# Mutating a helical minibinder against HigA

The target is the bacterial killer suppression protein HigA. The site in question combines strand residues (Asp2 to Tyr5, Ser98, Glu100), charged helix residues (Arg8, Glu11, Asp12, Glu40) and loop residues (Ala6, Asp7, Ala79 to Pro82).

Target sequence: MDILYADRDLEDLCTDERRAKRELGPKGFKKLRARLADLEAAARVTDLVAGRPHPLKADRGGQFALDLDGACRLVFRSAVQPPPAALAGGIAWNQVTSIEIVYLGDYHD

Starting binder, 82 residues: MSAERRFRRYLYDAQELYYRYRGGEIDLEEYQKALRRLYRKALAEGFRDERLFRLFVLLYLRGMGRAATEEDFERFRREVEQ

The predicted pose of the binder on its target:
């Protein structure tokens, strides 16, 4: 899939190896690299397997998460806005083929 | 440079224009004009990629805050290839 970023700081965090290693540690960096590679290789969001892929709810409604190391998560949404609608309601994640990363960091309750 | 590296570079430059627009350095008209110029540069350098084209249209419309339509794709194509 194609990957966009919500802002410059987030893009730098995800793509600058030295910064990612510093801020996430070596284990977090290794996971981030794997998740970004999976995202690039997947044709659609529903192709994702690693990192317990799942949609988020409530104040992060319309967003989707992948686990990294520990409580760290990579969070994205459809790059197309408004996102494709499912017939049953909600987002048709099987029709999402381009994404925007919106958050990377420790997940708290 | 490989096609994948060229694709990544053009996309990076397009996203940089979006960040400048969001940060208030350039207005919507300047942002959209710069996106068209950047895509024409890619064409002039012999790089034609349908995936890059669709992403440029999406970035173009992000400044307007609405979903892309087939007319938007065709309009953008006409403007950058003519």

Every structure and outcome below comes from computation, with no affinity measured. Each step is compared with the baseline, meaning the best design up to that point.

## Step 1: Tyr12Arg

Following Tyr12Arg, the complex shows improved predicted binding. The starting design cannot be placed reliably on the target, whereas this variant can. Yet binder Arg12, in helix 1, makes no consistent target contact, so direct contacts don't explain the gain. This becomes the baseline.

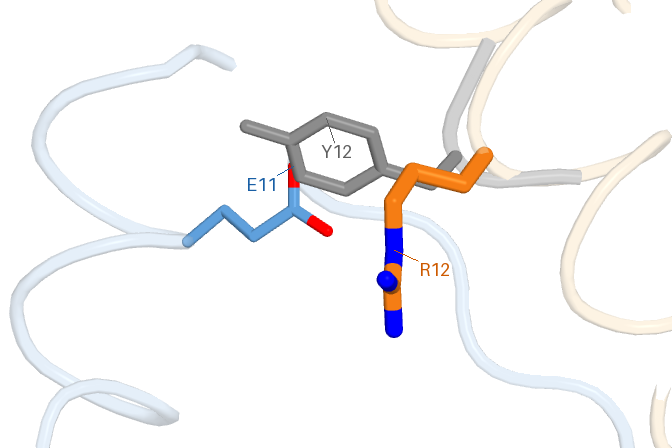
Tyr12Arg near target Glu11, with the old side chain in gray, the new one in orange and target residues in blue. These views use one predicted model apiece and draw its polar contacts as dashes; the text counts only contacts that most of the models share.

## Step 2: Arg51Tyr/Ala68Ser

Under Arg51Tyr/Ala68Ser, the interface is expected to become much weaker. Binder Arg51, in helix 3, forms a salt bridge with target Asp2, while loop residue Ala68 only grazes target Gln81. The variant has no dependable binding mode. Losing the charge pair is a plausible cause, but the two mutations aren't separated.

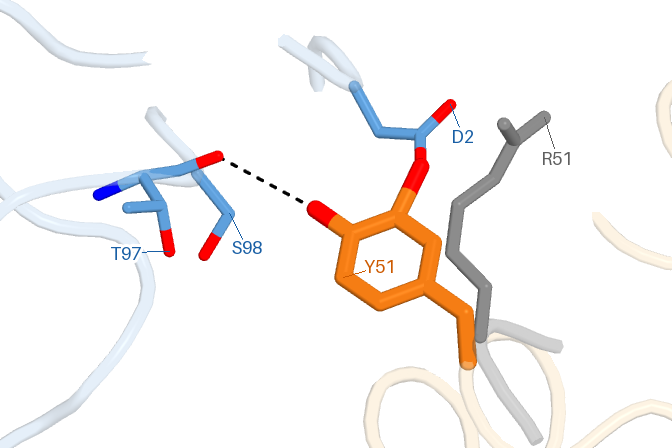
Arg51Tyr beside target Asp2, Thr97 and Ser98.

## Step 3: Arg62Met

On this prediction, Arg62Met would make binding much weaker. Binder Arg62, in helix 3, pairs with target Glu100. Methionine is long but uncharged, and the binder's placement becomes uncertain, which suggests that the salt bridge helps anchor it.

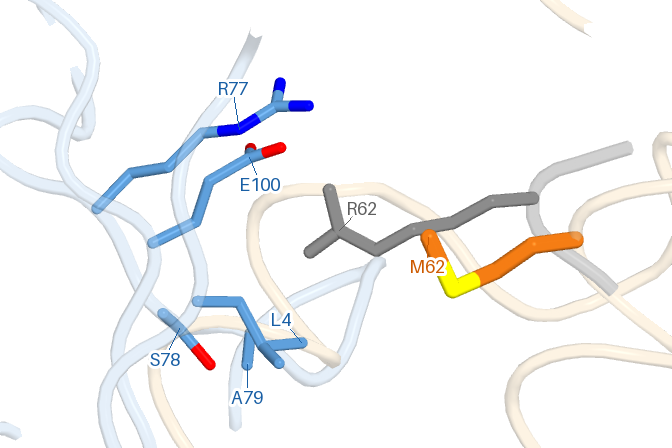
Arg62Met overlaid on the baseline pose, near target Leu4, Arg77 and Glu100.

## Step 4: Ala67Ile/Ala68Lys

I'd call Ala67Ile/Ala68Lys a heavy loser for predicted binding. In the baseline's loop, Ala67 rests against target Pro82 and Ala68 brushes target Gln81. With both enlarged, no reliable pose emerges. Crowding could be responsible, at either position.

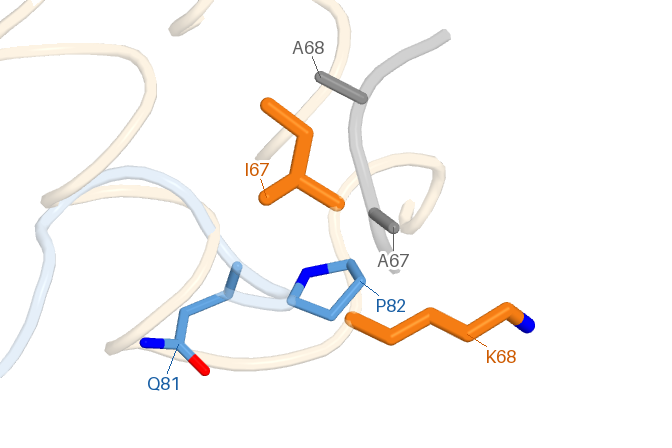
Ala67Ile/Ala68Lys overlaid on the baseline pose, beside target Gln81 and Pro82.

## Step 5: Leu11Gln/Arg62Asn

Here Leu11Gln/Arg62Asn lowers predicted binding. Binder Leu11, in helix 1, only just reaches target Leu4, and Arg62 supplies the bridge to target Glu100. The variant cannot be placed with confidence. A short, neutral asparagine cannot reproduce that bridge, though Leu11Gln may also contribute.

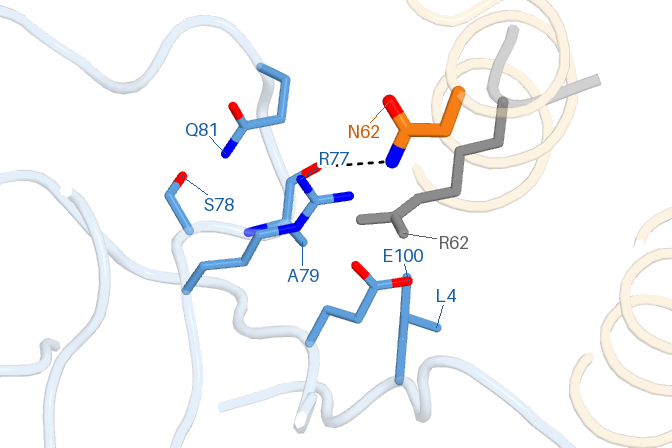
Arg62Asn with target Leu4, Arg77, Gln81 and Glu100.

## Step 6: Arg62Met/Arg66Gln

With Arg62Met/Arg66Gln, modelled binding suffers badly. The pose is again uncertain. Binder Arg66, in the loop, has no regular target partner to lose, and Arg62Met alone already causes a large drop, so this says little about position 66.

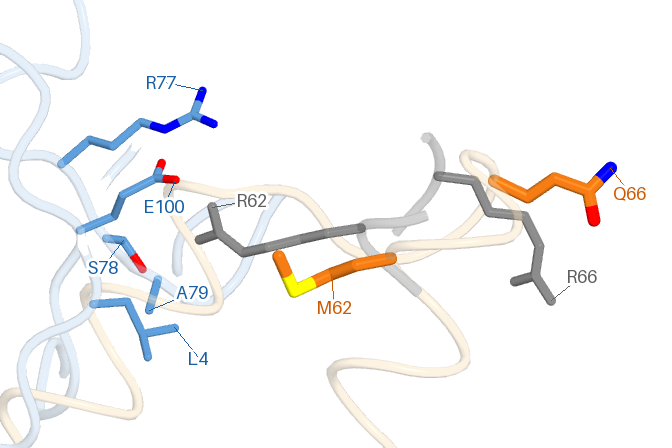
Arg62Met/Arg66Gln overlaid on the baseline pose, with target Leu4, Arg77 and Glu100.

## Step 7: Tyr19Pro

Following Tyr19Pro, the complex shows severely impaired predicted binding. Binder Tyr19 lies against target Asp7, Arg8 and Glu11 and hydrogen-bonds to that glutamate. Proline removes the aromatic ring and hydroxyl, and it lacks the backbone NH that helix 1 would normally use. Either effect could explain why no clear pose remains. The baseline still carries only Tyr12Arg.

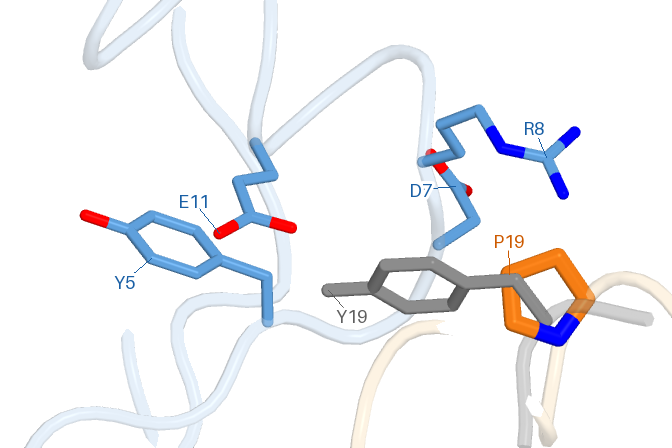
Tyr19Pro overlaid on the baseline pose, near target Tyr5, Asp7, Arg8 and Glu11.

## Step 8: Leu38Ala/Leu55Asn

Under Leu38Ala/Leu55Asn, the interface is expected to become much stronger. Binder position 38, in helix 2, has no lasting target contact before or after. In helix 3, Leu55 sits against target Asp2 and Leu4, whereas Asn55 keeps the Asp2 contact and adds a hydrogen bond to it. An amide is a more natural neighbor for a carboxylate than a hydrocarbon is.

Elsewhere, binder Arg12 now leans on target Glu11 and bridges to target Asp12, while approaching the target's like-charged Arg8. Binder Gln15 loses its packing with target Leu4, Leu58 its packing with target Ala79, and Arg51 its bridge to target Asp2. Asn55 is the tempting explanation, but Ala38 could act through helix packing, and neither is tested alone. Both join the baseline.

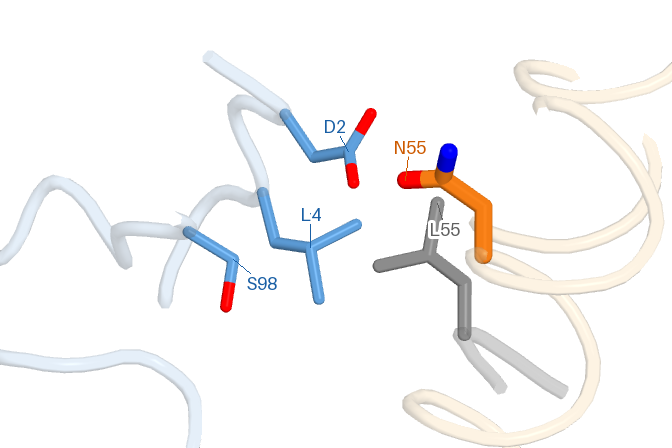
Leu55Asn beside target Asp2, Leu4 and Ser98.

## Step 9: Leu58Ile

On this prediction, Leu58Ile would leave binding about the same. Binder Leu58, in helix 3, touches target Leu4, while isoleucine meets target Ala79 and Val80 instead. Binder Leu11 and Gln15 pick up contact with Leu4, and Arg51 with target Asp2. It looks like an even trade, and the baseline keeps leucine.

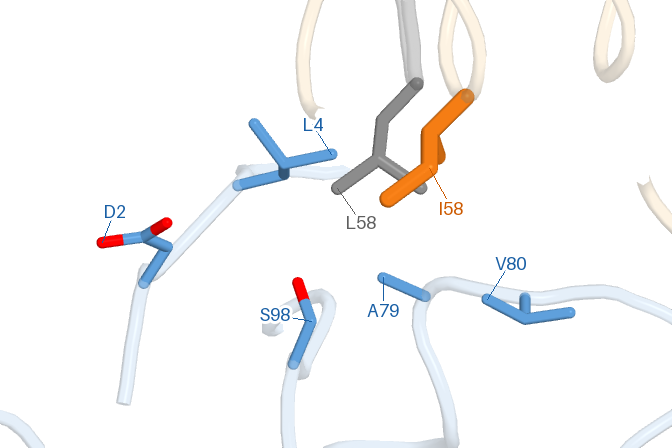
Leu58Ile among target Leu4, Ala79 and Val80.

## Step 10: Gln15Tyr/Asn55His

I'd call Gln15Tyr/Asn55His a loser for predicted binding, by a wide margin. Binder Gln15, in helix 1, skims target Leu4, Tyr5 and Glu11, and Asn55 hydrogen-bonds to target Asp2. With rings at both positions, there is no trustworthy pose. Added bulk or a disturbed hydrogen bond could be to blame.

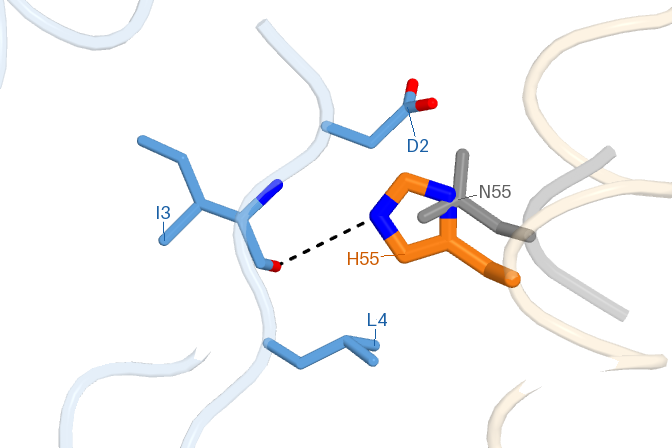
Asn55His beside target Asp2, Ile3 and Leu4.

## Step 11: Leu58Met

Here Leu58Met sharply lowers computed binding. Methionine keeps the contact with target Leu4 and adds Ala79 and Val80, and binder Arg51 regains its bridge to target Asp2. However, binder Arg54 loses its own bridge to Asp2, and Arg12 loses the one to target Asp12. My inference is that the extra packing shifts the binder at the expense of more useful charge pairs.

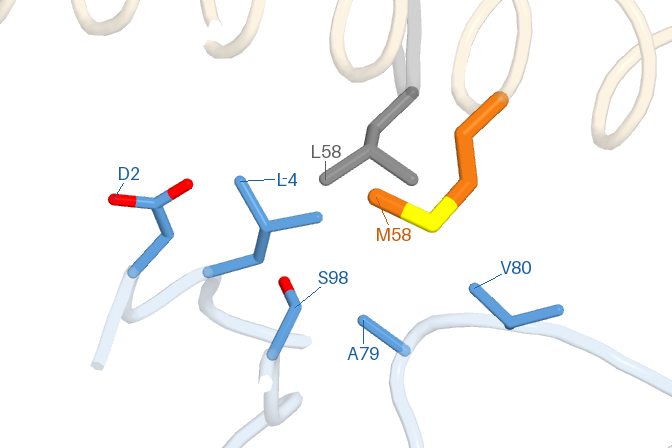
Leu58Met among target Asp2, Leu4, Ala79 and Val80.

## Step 12: Tyr19His

With Tyr19His, predicted binding suffers greatly. Like tyrosine, histidine lies against target Asp7 and Arg8 and hydrogen-bonds to Glu11, so the local contacts don't explain the drop. Farther off, the binder gains some packing with target Leu4 and Asp2, but its Arg54 loses the Asp2 bridge. The smaller ring may seat the binder differently.

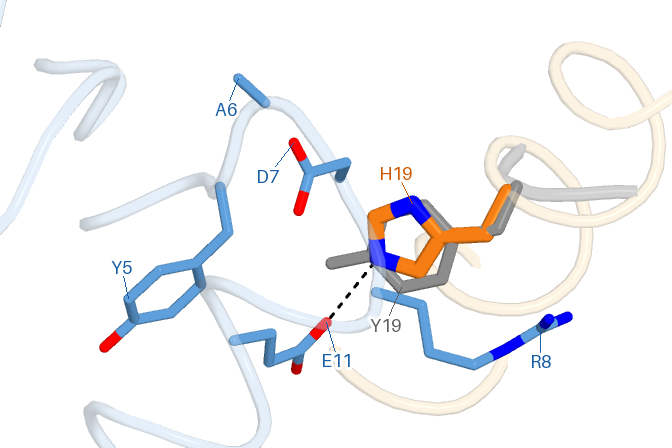
Tyr19His against target Asp7, Arg8 and Glu11.

## Step 13: Arg12Lys

Following Arg12Lys, the modelled complex shows impaired binding. Binder Arg12 bridges both Glu11 and Asp12 of the target, while lysine reaches only Glu11. Arginine's broad guanidinium group probably spans the two acids better. Binder Glu16 also ends up near the like-charged Glu11, Arg54 loses its bridge to target Asp2, and Ala67 loses its backbone hydrogen bond to target Gln81.

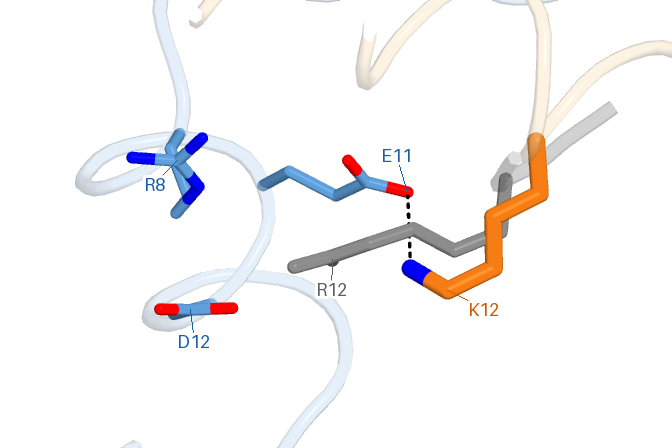
Arg12Lys with target Arg8, Glu11 and Asp12.

## Step 14: Arg51Glu

Under Arg51Glu, the interface is expected to become far weaker. In this baseline, binder Arg51 makes only glancing contact with target Asp2, but glutamate puts a negative charge beside that acid. Repulsion is the likely cost, so even a marginal contact can restrict which charge fits.

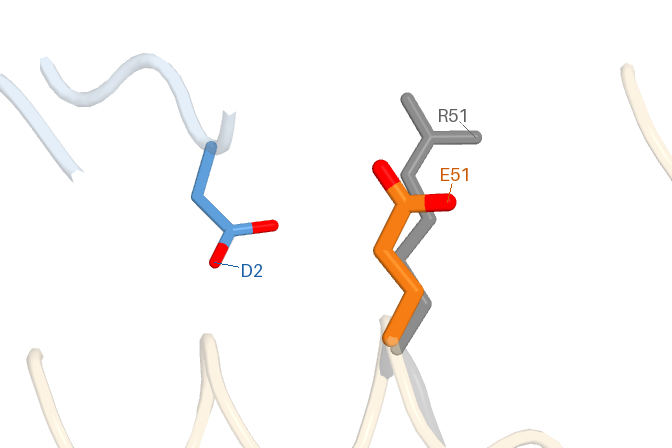
Arg51Glu beside target Asp2.

## Step 15: Arg51Ser/Ala67Gly

On this prediction, Arg51Ser/Ala67Gly would make binding much weaker. The contacts don't show why: binder Ser51 hydrogen-bonds to target Asp2, Gly67 keeps the backbone bond to target Gln81, and Gln15 gains a hydrogen bond to target Glu11. Lost positive charge and a floppier loop are both possibilities.

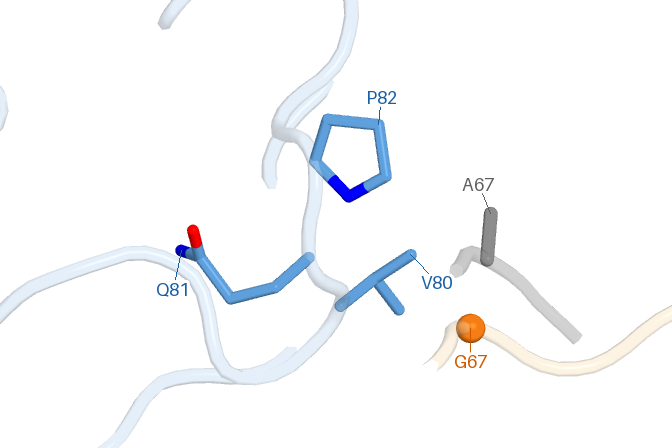
Ala67Gly next to target Val80, Gln81 and Pro82.

## Step 16: Ala67Arg

I'd call Ala67Arg a big loser for computed binding. The new side chain rests on target Pro82, but the backbone bond to target Gln81 disappears. Binder Arg12 also loses its hold on target Glu11, and binder Arg62 comes near the target's positive Arg77. A large residue in this loop appears to disturb distant parts of the interface.

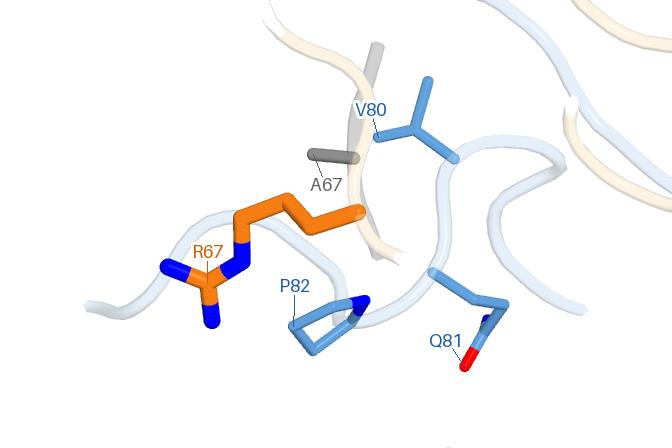
Ala67Arg next to target Val80, Gln81 and Pro82.

## Step 17: Ala68Pro

Here Ala68Pro raises predicted binding. Binder Ala68 has no persistent target contact in this baseline, whereas proline settles against target Val80. Binder Gln15 also regains its packing with target Leu4. Proline offers a compact nonpolar surface and may stiffen the loop in a useful shape. The mutation is kept.

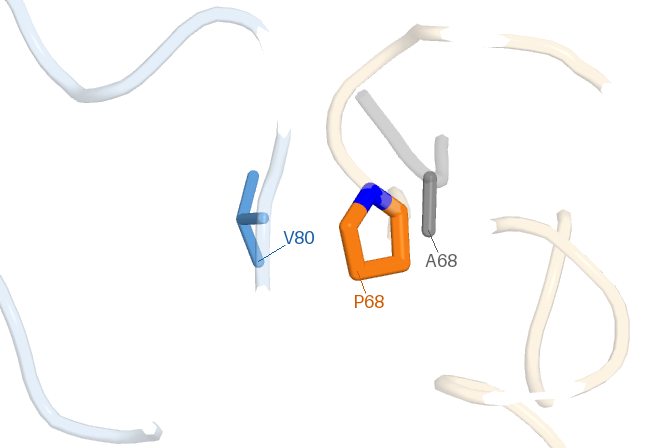
Ala68Pro beside target Val80.

## The resulting design and what HigA wants

The best design overall is Tyr12Arg/Leu38Ala/Leu55Asn/Ala68Pro. It has a confidently modelled interface and is predicted to bind far better than the start.

Final sequence: MSAERRFRRYLRDAQELYYRYRGGEIDLEEYQKALRRAYRKALAEGFRDERLFRNFVLLYLRGMGRAPTEEDFERFRREVEQ

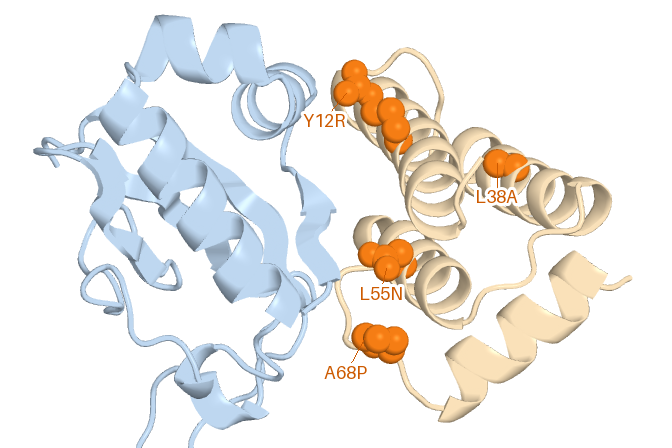
The whole final complex, with the target in pale blue, the binder in pale orange and side chains that differ from the start as orange spheres.

The predictions favor arginines facing the target's acids. Binder Arg8 pairs with target Glu40, Arg12 with target Glu11 and Asp12, Arg54 with target Asp2, and Arg62 with target Glu100. Near Asp2 they also favor keeping binder Arg51 and a small hydrogen-bond donor, Asn55, whose benefit is seen only together with Ala38. The target's own Arg8 is met by binder Glu16 and by Tyr19, where tyrosine is much preferred to histidine.

Target Leu4 is covered by binder Gln15, Leu59 and Arg62, with either leucine or isoleucine tolerated nearby at 58. In the binder's loop, the favored pair is a small alanine at 67 and a proline at 68 against target Val80. Binder positions 8, 16, 54 and 59 are never mutated, so their roles rest on modelled contacts alone.

On the binder, the predictions argue against neutralizing position 62, an acid at 51, lysine at 12, methionine at 58, proline at 19 and bulk at 67. They also caution against adding local contacts at the price of salt bridges elsewhere.